# A minibinder against an Okeania Hpt domain

The target was an Hpt domain-containing protein from the cyanobacterium Okeania, and the binder was a helical protein of 93 residues.

Target sequence: MIVEVIENIRQEVQIEGEADLVTDLIDLFIEDTPQQLLAIKEAIDNSATKTLKKSAHSLRGSSGNLGVVRLAEISAILEQKAKAGTITKAEAETLFTQLENEFIIAKSVLEELQV

Starting binder: MSKLEIILEKLQRLLRLFVKWKKGRYSGSEDNYKMKDKIRDGIKEYYDFIAEFDDDDDDDDDFYDEENLFSLDMLLKLARAVIAARKRLRAAA

Predicted starting complex, target first:
Amino acid sequence: MIVEVIENIRQEVQIEGEADLVTDLIDLFIEDTPQQLLAIKEAIDNSATKTLKKSAHSLRGSSGNLGVVRLAEISAILEQKAKAGTITKAEAETLFTQLENEFIIAKSVLEELQV
Amino acid sequence: MSKLEIILEKLQRLLRLFVKWKKGRYSGSEDNYKMKDKIRDGIKEYYDFIAEFDDDDDDDDDFYDEENLFSLDMLLKLARAVIAARKRLRAAA
Repeated sequence: MIVEVIENIRQEVQIEGEADLVTDLIDLFIEDTPQQLLAIKEAIDNSATKTLKKSAHSLRGSSGNLGVVRLAEISAILEQKAKAGTITKAEAETLFTQLENEFIIAKSVLEELQV
Repeated sequence: MSKLEIILEKLQRLLRLFVKWKKGRYSGSEDNYKMKDKIRDGIKEYYDFIAEFDDDDDDDDDFYDEENLFSLDMLLKLARAVIAARKRLRAAA
């Protein structure tokens, strides 16, 4: 869960007197995720299965480690299906739309935790 | 200092450097390549450390991929490693 992970980072990882780590990590995630989503969309459009797998894997990892569970779950499904070669273009586009929606939700939550 | 305390301190310094590099907050004449080398060396040292304790079938080949080595995924893995290390220190006290 996003809130638990963010609070653990604040309590366990933040160094007193240093720049606010939570703000920096959230900024990096909000900046990185649109780039990964673009890479996923382009991979779907071009039927580039290797790129799709790689970008989905990266998004699964970063979202999972930040506690963005729904985004990580959808990314894992997309990665698994790309890896197995069992995904249709229509199915990939549906999962991509879900990724976009979940990112919008996660971004709103993360931005509130930066304050 | 215990081995875990030493690695925790190194992980926290590594994490700060990695975030600074990703954010572009390095200043002066510090070379991007010099910072990347320090980050790479720190990550390698950390993974060498956990390999002694977890000789498991972790098939996460992201560590050996240059693009993933400097990814946000790796950065967040290190943050989670600091949390885990600190929890282990408290459990041992």

The target's site was largely helical. Its nonpolar residues, including I9, V13, L21, L25, L28, F29 and L66, were accompanied by acidic E12, E18, D24, D27 and D32, polar S62 and N65, and basic K54. The starting binder, which served as the first lead, met this surface mainly with helices 1 and 5. All structures and outcomes described here were computed, and none was measured.

## Trial 1: Q12S

Predicted binding was unchanged by Q12S. In helix 1, the binder's glutamine had hydrogen-bonded to the backbone of target V13 and rested against I15. The shorter serine kept neither contact, but binder R16 now reached target I15 instead of E18, and binder V19 met target L21, perhaps compensating. The mutation was not kept.

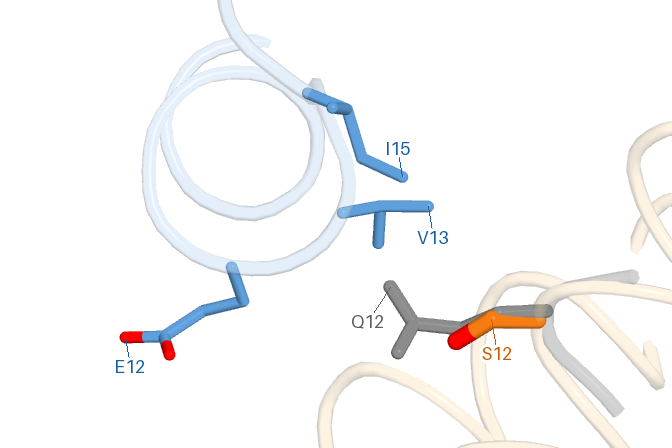
Q12S beside target E12, V13 and I15, with the old side chain gray, the new one orange and target residues blue. These views use one predicted model apiece and draw its polar contacts as dashes; only those that persist from model to model count as bonds in the text.

## Trial 2: K22F

With K22F, computed binding went down. Phenylalanine lay against target L28, as this helix 1 lysine had, but neighboring contacts shifted: the salt bridge to target E18 passed from binder R16 to K23, and binder V19 left target D24. An aromatic ring apparently offered no advantage here.

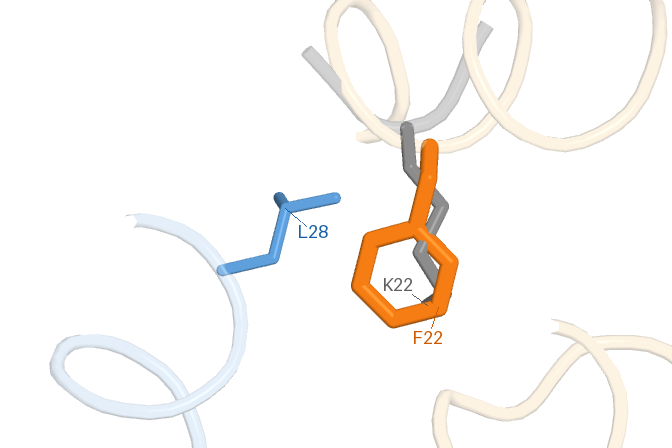
K22F with target L28.

## Trial 3: K22L

The K22L variant was predicted to bind more weakly. Leucine also preserved the contact with target L28, while binder K23 and R86 lost their salt bridges to target D27 and E12, and binder R25 gained one to D32. Since both nonpolar replacements fell short, lysine's charge may have suited the acidic surroundings, even without a salt bridge of its own.

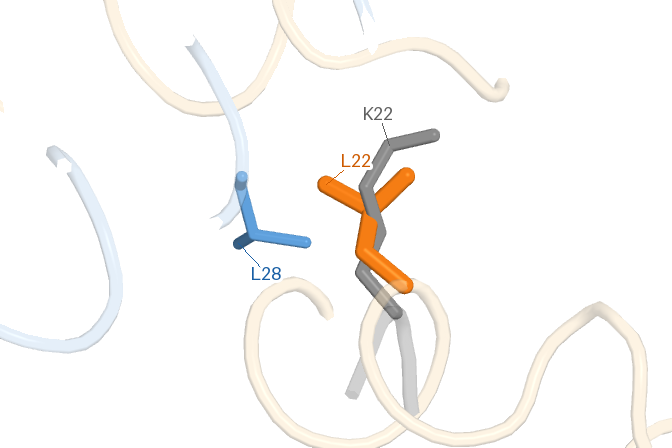
Target L28 and the binder's K22L mutation.

## Trial 4: V19N

V19N sharply reduced predicted binding. The helix 1 valine had touched target D24, close to L21, L25 and L28. With asparagine, the binder could not be placed reliably, so its new contacts were unknown. A polar amide was probably a poor match for those leucines.

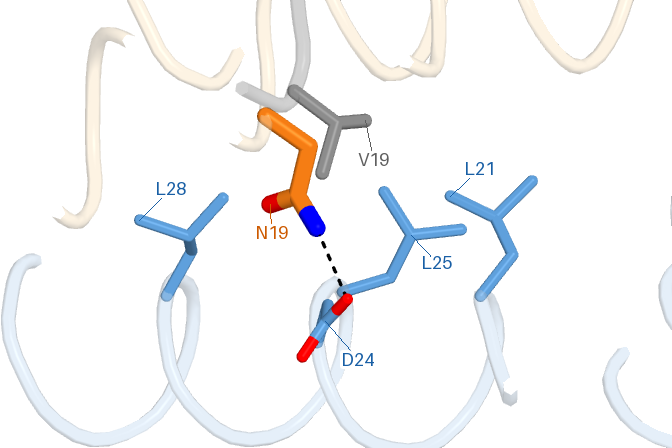
V19N among target L21, D24, L25 and L28.

## Trial 5: L76I

Computed binding fell with L76I. From helix 5, the binder's leucine had reached target L25, S62, N65 and L66. Isoleucine, equal in size but branched nearer the backbone, retained all except L25, suggesting that leucine's reach mattered.

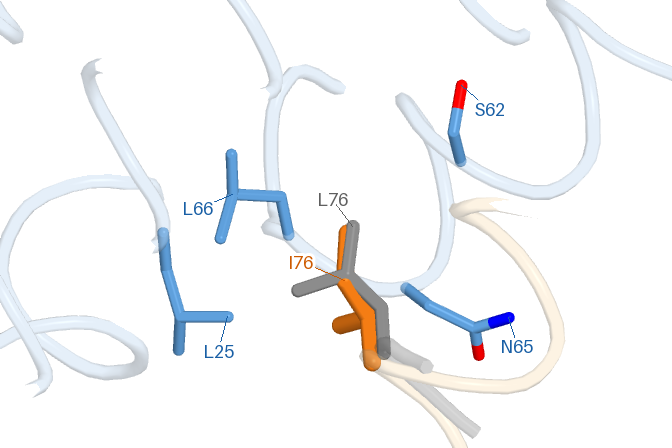
L76I with target L25, S62, N65 and L66.

## Trial 6: R86K

R86K left predicted binding about the same. In helix 5, lysine preserved arginine's contact with target E12 and the hydrogen bond to its backbone, but not the salt bridge. Binder R80 also lost its hydrogen bond to the backbone of target N65. Neither lost interaction seemed essential, and the current lead stood.

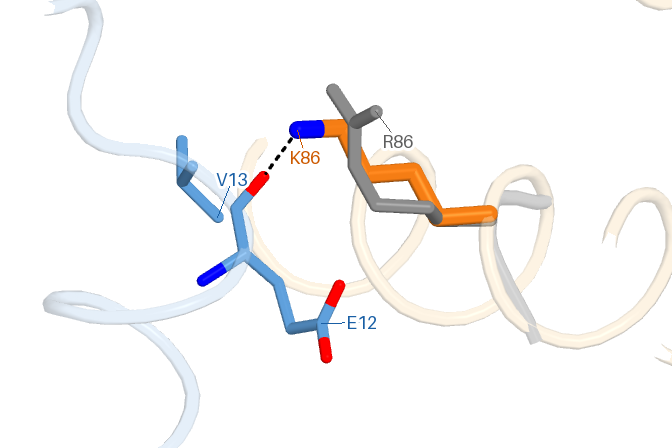
R86K next to target E12 and V13.

## Trial 7: L75I

Predicted binding held steady with L75I. The binder's leucine had sat against target L25, whereas isoleucine only grazed L25 and L28, and binder L72 lost contact with target D32. This helix 5 position appeared less sensitive to branching than its neighbor, position 76. The mutation was not adopted.

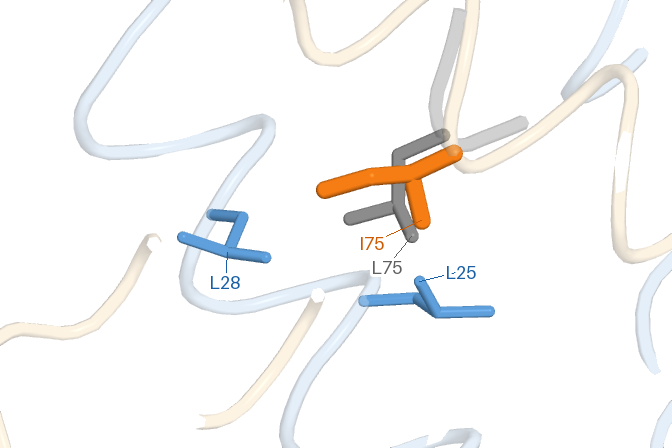
L75I near target L25 and L28.

## Trial 8: K23Y

Computed binding dropped steeply with K23Y. The helix 1 lysine had lain along target D24 and L28 and formed a salt bridge with D27. No dependable arrangement of the complex emerged with tyrosine. A bulky, neutral ring plausibly could not replace a flexible, positive side chain among these carboxylates.

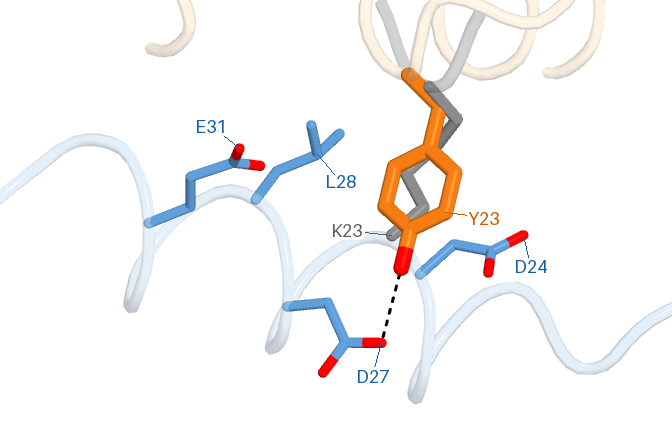
K23Y with target D24, D27, L28 and E31.

## Trial 9: L15K

The L15K variant was predicted to bind far more weakly. The helix 1 leucine had only brushed target V13 and L21, yet lysine left the binder's placement uncertain. Charge may have been costly beside those nonpolar residues, or leucine may have supported the binder's own fold.

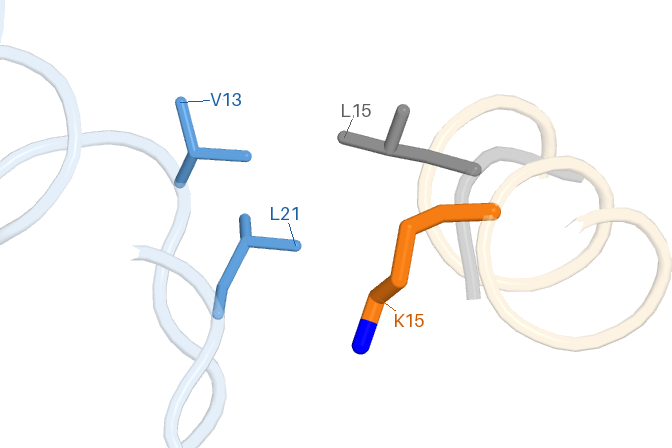
L15K laid onto the earlier design's pose, beside target V13 and L21.

## Trial 10: L76A

L76A reduced predicted binding. Alanine still touched target N65 and L66 but fell short of L25 and S62, and binder R80 lost its hydrogen bond to the backbone of target N65. Both alanine and isoleucine had given up target L25, which pointed to that hydrophobic contact as a likely reason to retain leucine.

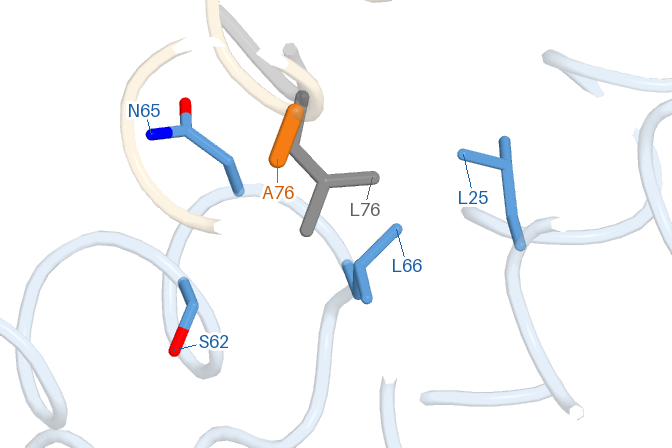
L76A amid target L25, S62, N65 and L66.

## Trial 11: R90S

R90S made no appreciable difference to computed binding. Near the end of helix 5, arginine had formed a salt bridge with target E12, while serine had no lasting partner. The bridge may have been dispensable because binder R86 also engaged E12. The current lead was retained.

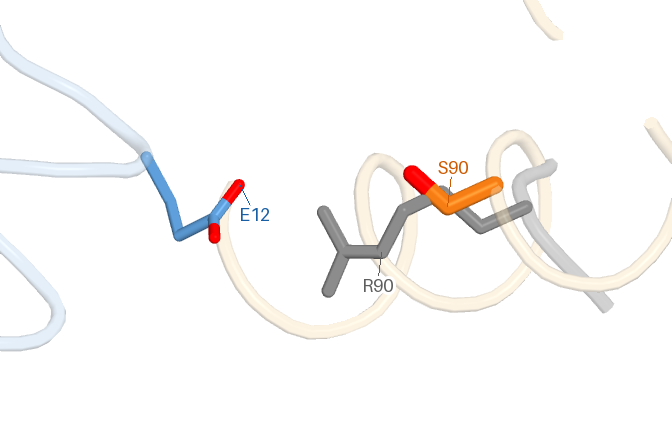
R90S with target E12.

## Trial 12: R25Y

Predicted binding was improved by R25Y, and this variant became the current lead. The arginine, in the loop after helix 1, had formed a salt bridge with target D24. Tyrosine made no persistent contact with the target, so its benefit was probably indirect.

Binder R16 switched its salt bridge from target E18 to D24 and gained a hydrogen bond to the backbone of A19, while binder Q12 settled against target V13. Removing a competing arginine may have freed D24 for R16. This rearrangement apparently outweighed the loss of binder L76's contact with target N65 and binder R86's salt bridge to target E12.

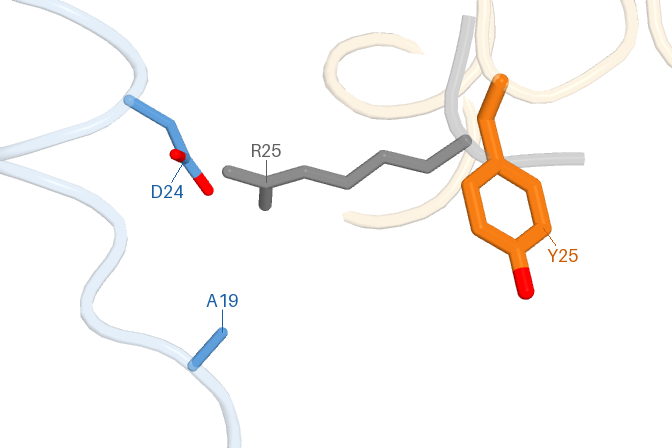
R25Y with target A19 and D24.

## Trial 13: Y26H

Computed binding went down when Y26H was added to the current lead. Neither side chain at this loop position engaged the target consistently. However, binder R16 returned to target E18, abandoning D24 and A19, and binder Q12 no longer rested against target V13. The tyrosine may have supported the new arrangement from within the binder.

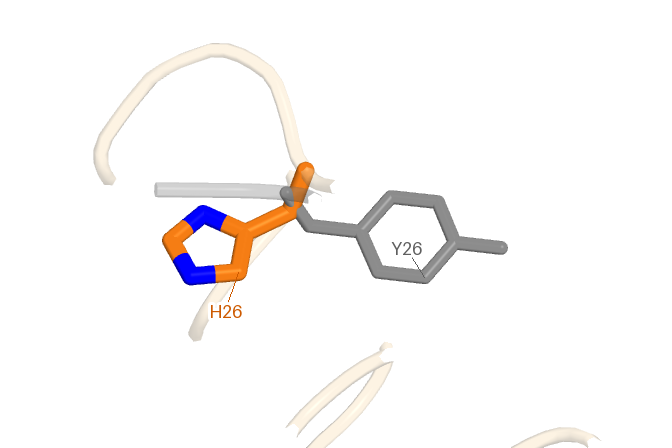
Y26H, with no target residue close enough to be drawn.

## Trial 14: E67L

E67L caused a large fall in predicted binding. The glutamate in helix 4 had paired with target K54, and leucine found no regular partner. Distant contacts also disappeared, including binder V19 with target L21 and binder R80 with target V5. The salt bridge may therefore have helped position the whole binder.

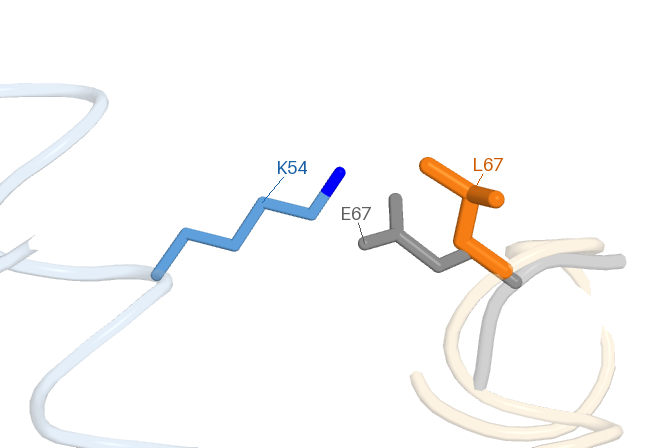
E67L and target K54.

## Trial 15: R13N

With R13N, the binder was predicted to bind more weakly. This helix 1 arginine had only skimmed target I15, and asparagine made no sustained contact. As with Y26H, binder R16 reverted from target D24 and A19 to E18. The recurrence suggested that R16's placement mattered, although the contacts did not reveal why it moved.

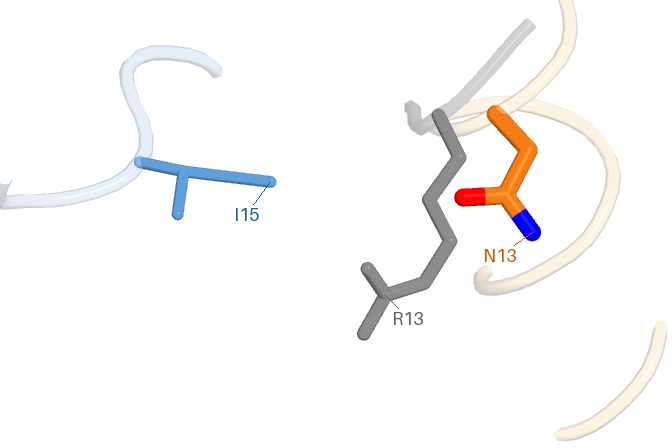
R13N near target I15.

## Trial 16: K23Y

Repeated on the current lead, K23Y again greatly reduced predicted binding. The binder's lysine now formed salt bridges with both target D24 and D27 while touching L28, and the tyrosine variant once more had no trustworthy placement. The repetition strengthened the case for positive charge here.

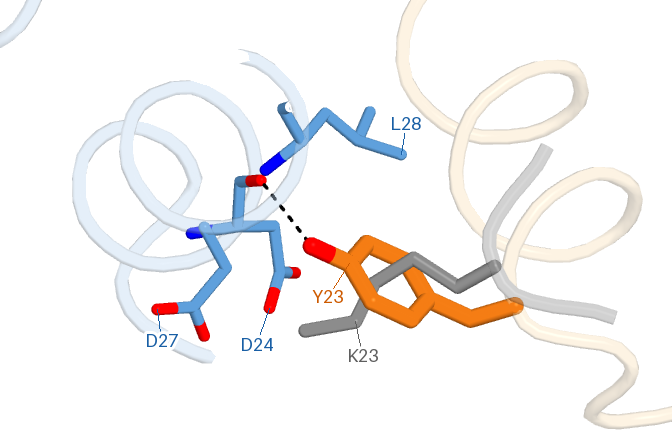
K23Y beside target D24, D27 and L28.

## Trial 17: I83V

The I83V variant was predicted to bind more tightly and became the current lead. In helix 5, the smaller valine kept isoleucine's contacts with target N8, I9 and E12 but released V13, and binder K87 lost a hydrogen bond to target N8. These losses did not explain the gain, though trimming the side chain may have relieved crowding.

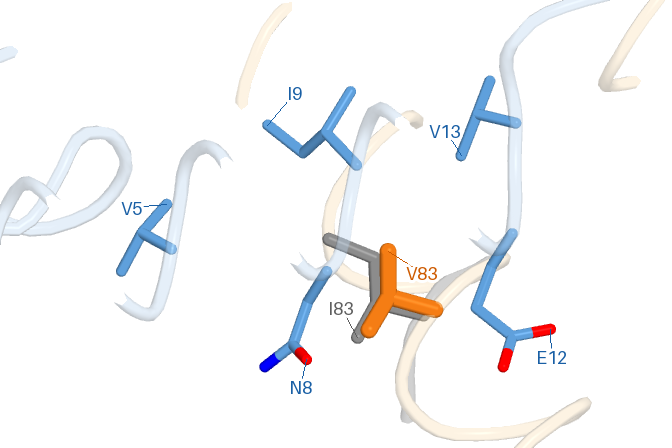
I83V with target V5, N8, I9, E12 and V13.

## Trial 18: Q12F

Q12F lowered computed binding. Phenylalanine still touched target V13 and I15 but could not reproduce glutamine's hydrogen bond to the V13 backbone. Binder R16 shifted from target A19 and L21 toward I15, and a new salt bridge between binder D65 and target K54 did not compensate. Since serine had been tolerated in the starting design, the ring's bulk was a likelier cause than the missing hydrogen bond alone.

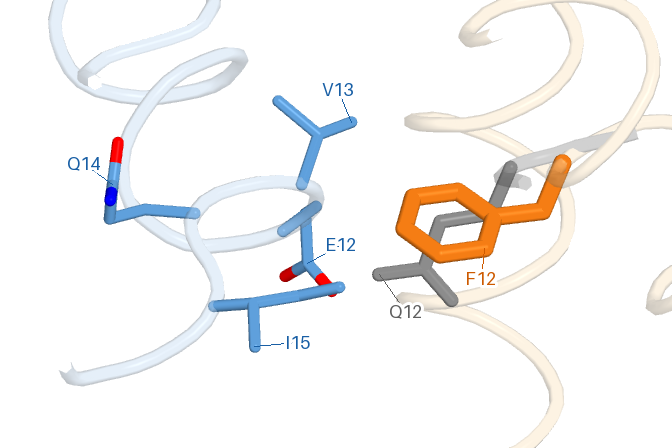
Q12F beside target E12, V13, Q14 and I15.

## The final design

The best design carried R25Y and I83V. Its predicted binding was greatly improved over the start, and its interface was modelled with confidence.

Final binder: MSKLEIILEKLQRLLRLFVKWKKGYYSGSEDNYKMKDKIRDGIKEYYDFIAEFDDDDDDDDDFYDEENLFSLDMLLKLARAVVAARKRLRAAA

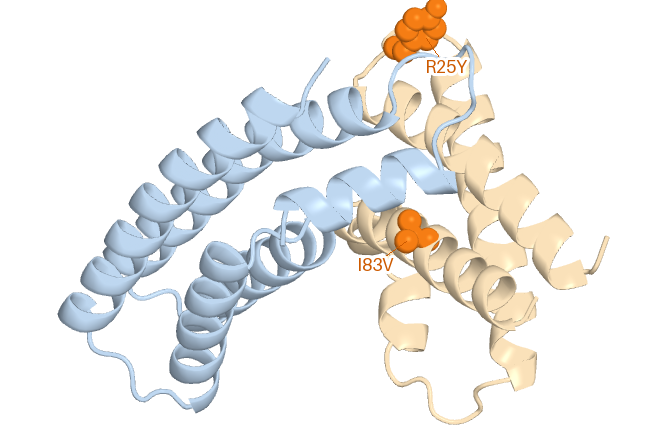
The final complex, with the target pale blue, the binder pale orange and side chains that differ from the start as orange spheres.

## What this target wants from a binder

The predictions favored a nonpolar center with carefully chosen side-chain shapes. Binder L76 was preferred for reaching target L25, V19 suited the surface around target L21 and L28, and valine outperformed isoleucine at binder position 83. Position 75 accepted either leucine or isoleucine. Binder L72, D73, R80 and V82 also formed part of the interface, but their preferences went untested.

Around that center, the predictions favored complementary charges: binder K23 against target D24 and D27, binder E67 against target K54, and lysine at binder position 22. The leading designs also had binder R16 engaging target D24 and the A19 backbone, an arrangement seen with Y25, Y26 and R13 all present in the binder. The salt bridges from binder R86 and R90 to target E12 appeared individually expendable.

The largest predicted penalties came from putting charge at binder position 15, an amide at 19, tyrosine at 23 or leucine at 67. Phenylalanine at 12, nonpolar replacements at 22 and shorter reach at 76 were also disfavored. Even binder residues with little or no target contact, such as R13, L15 and Y26, were best left intact in these predictions.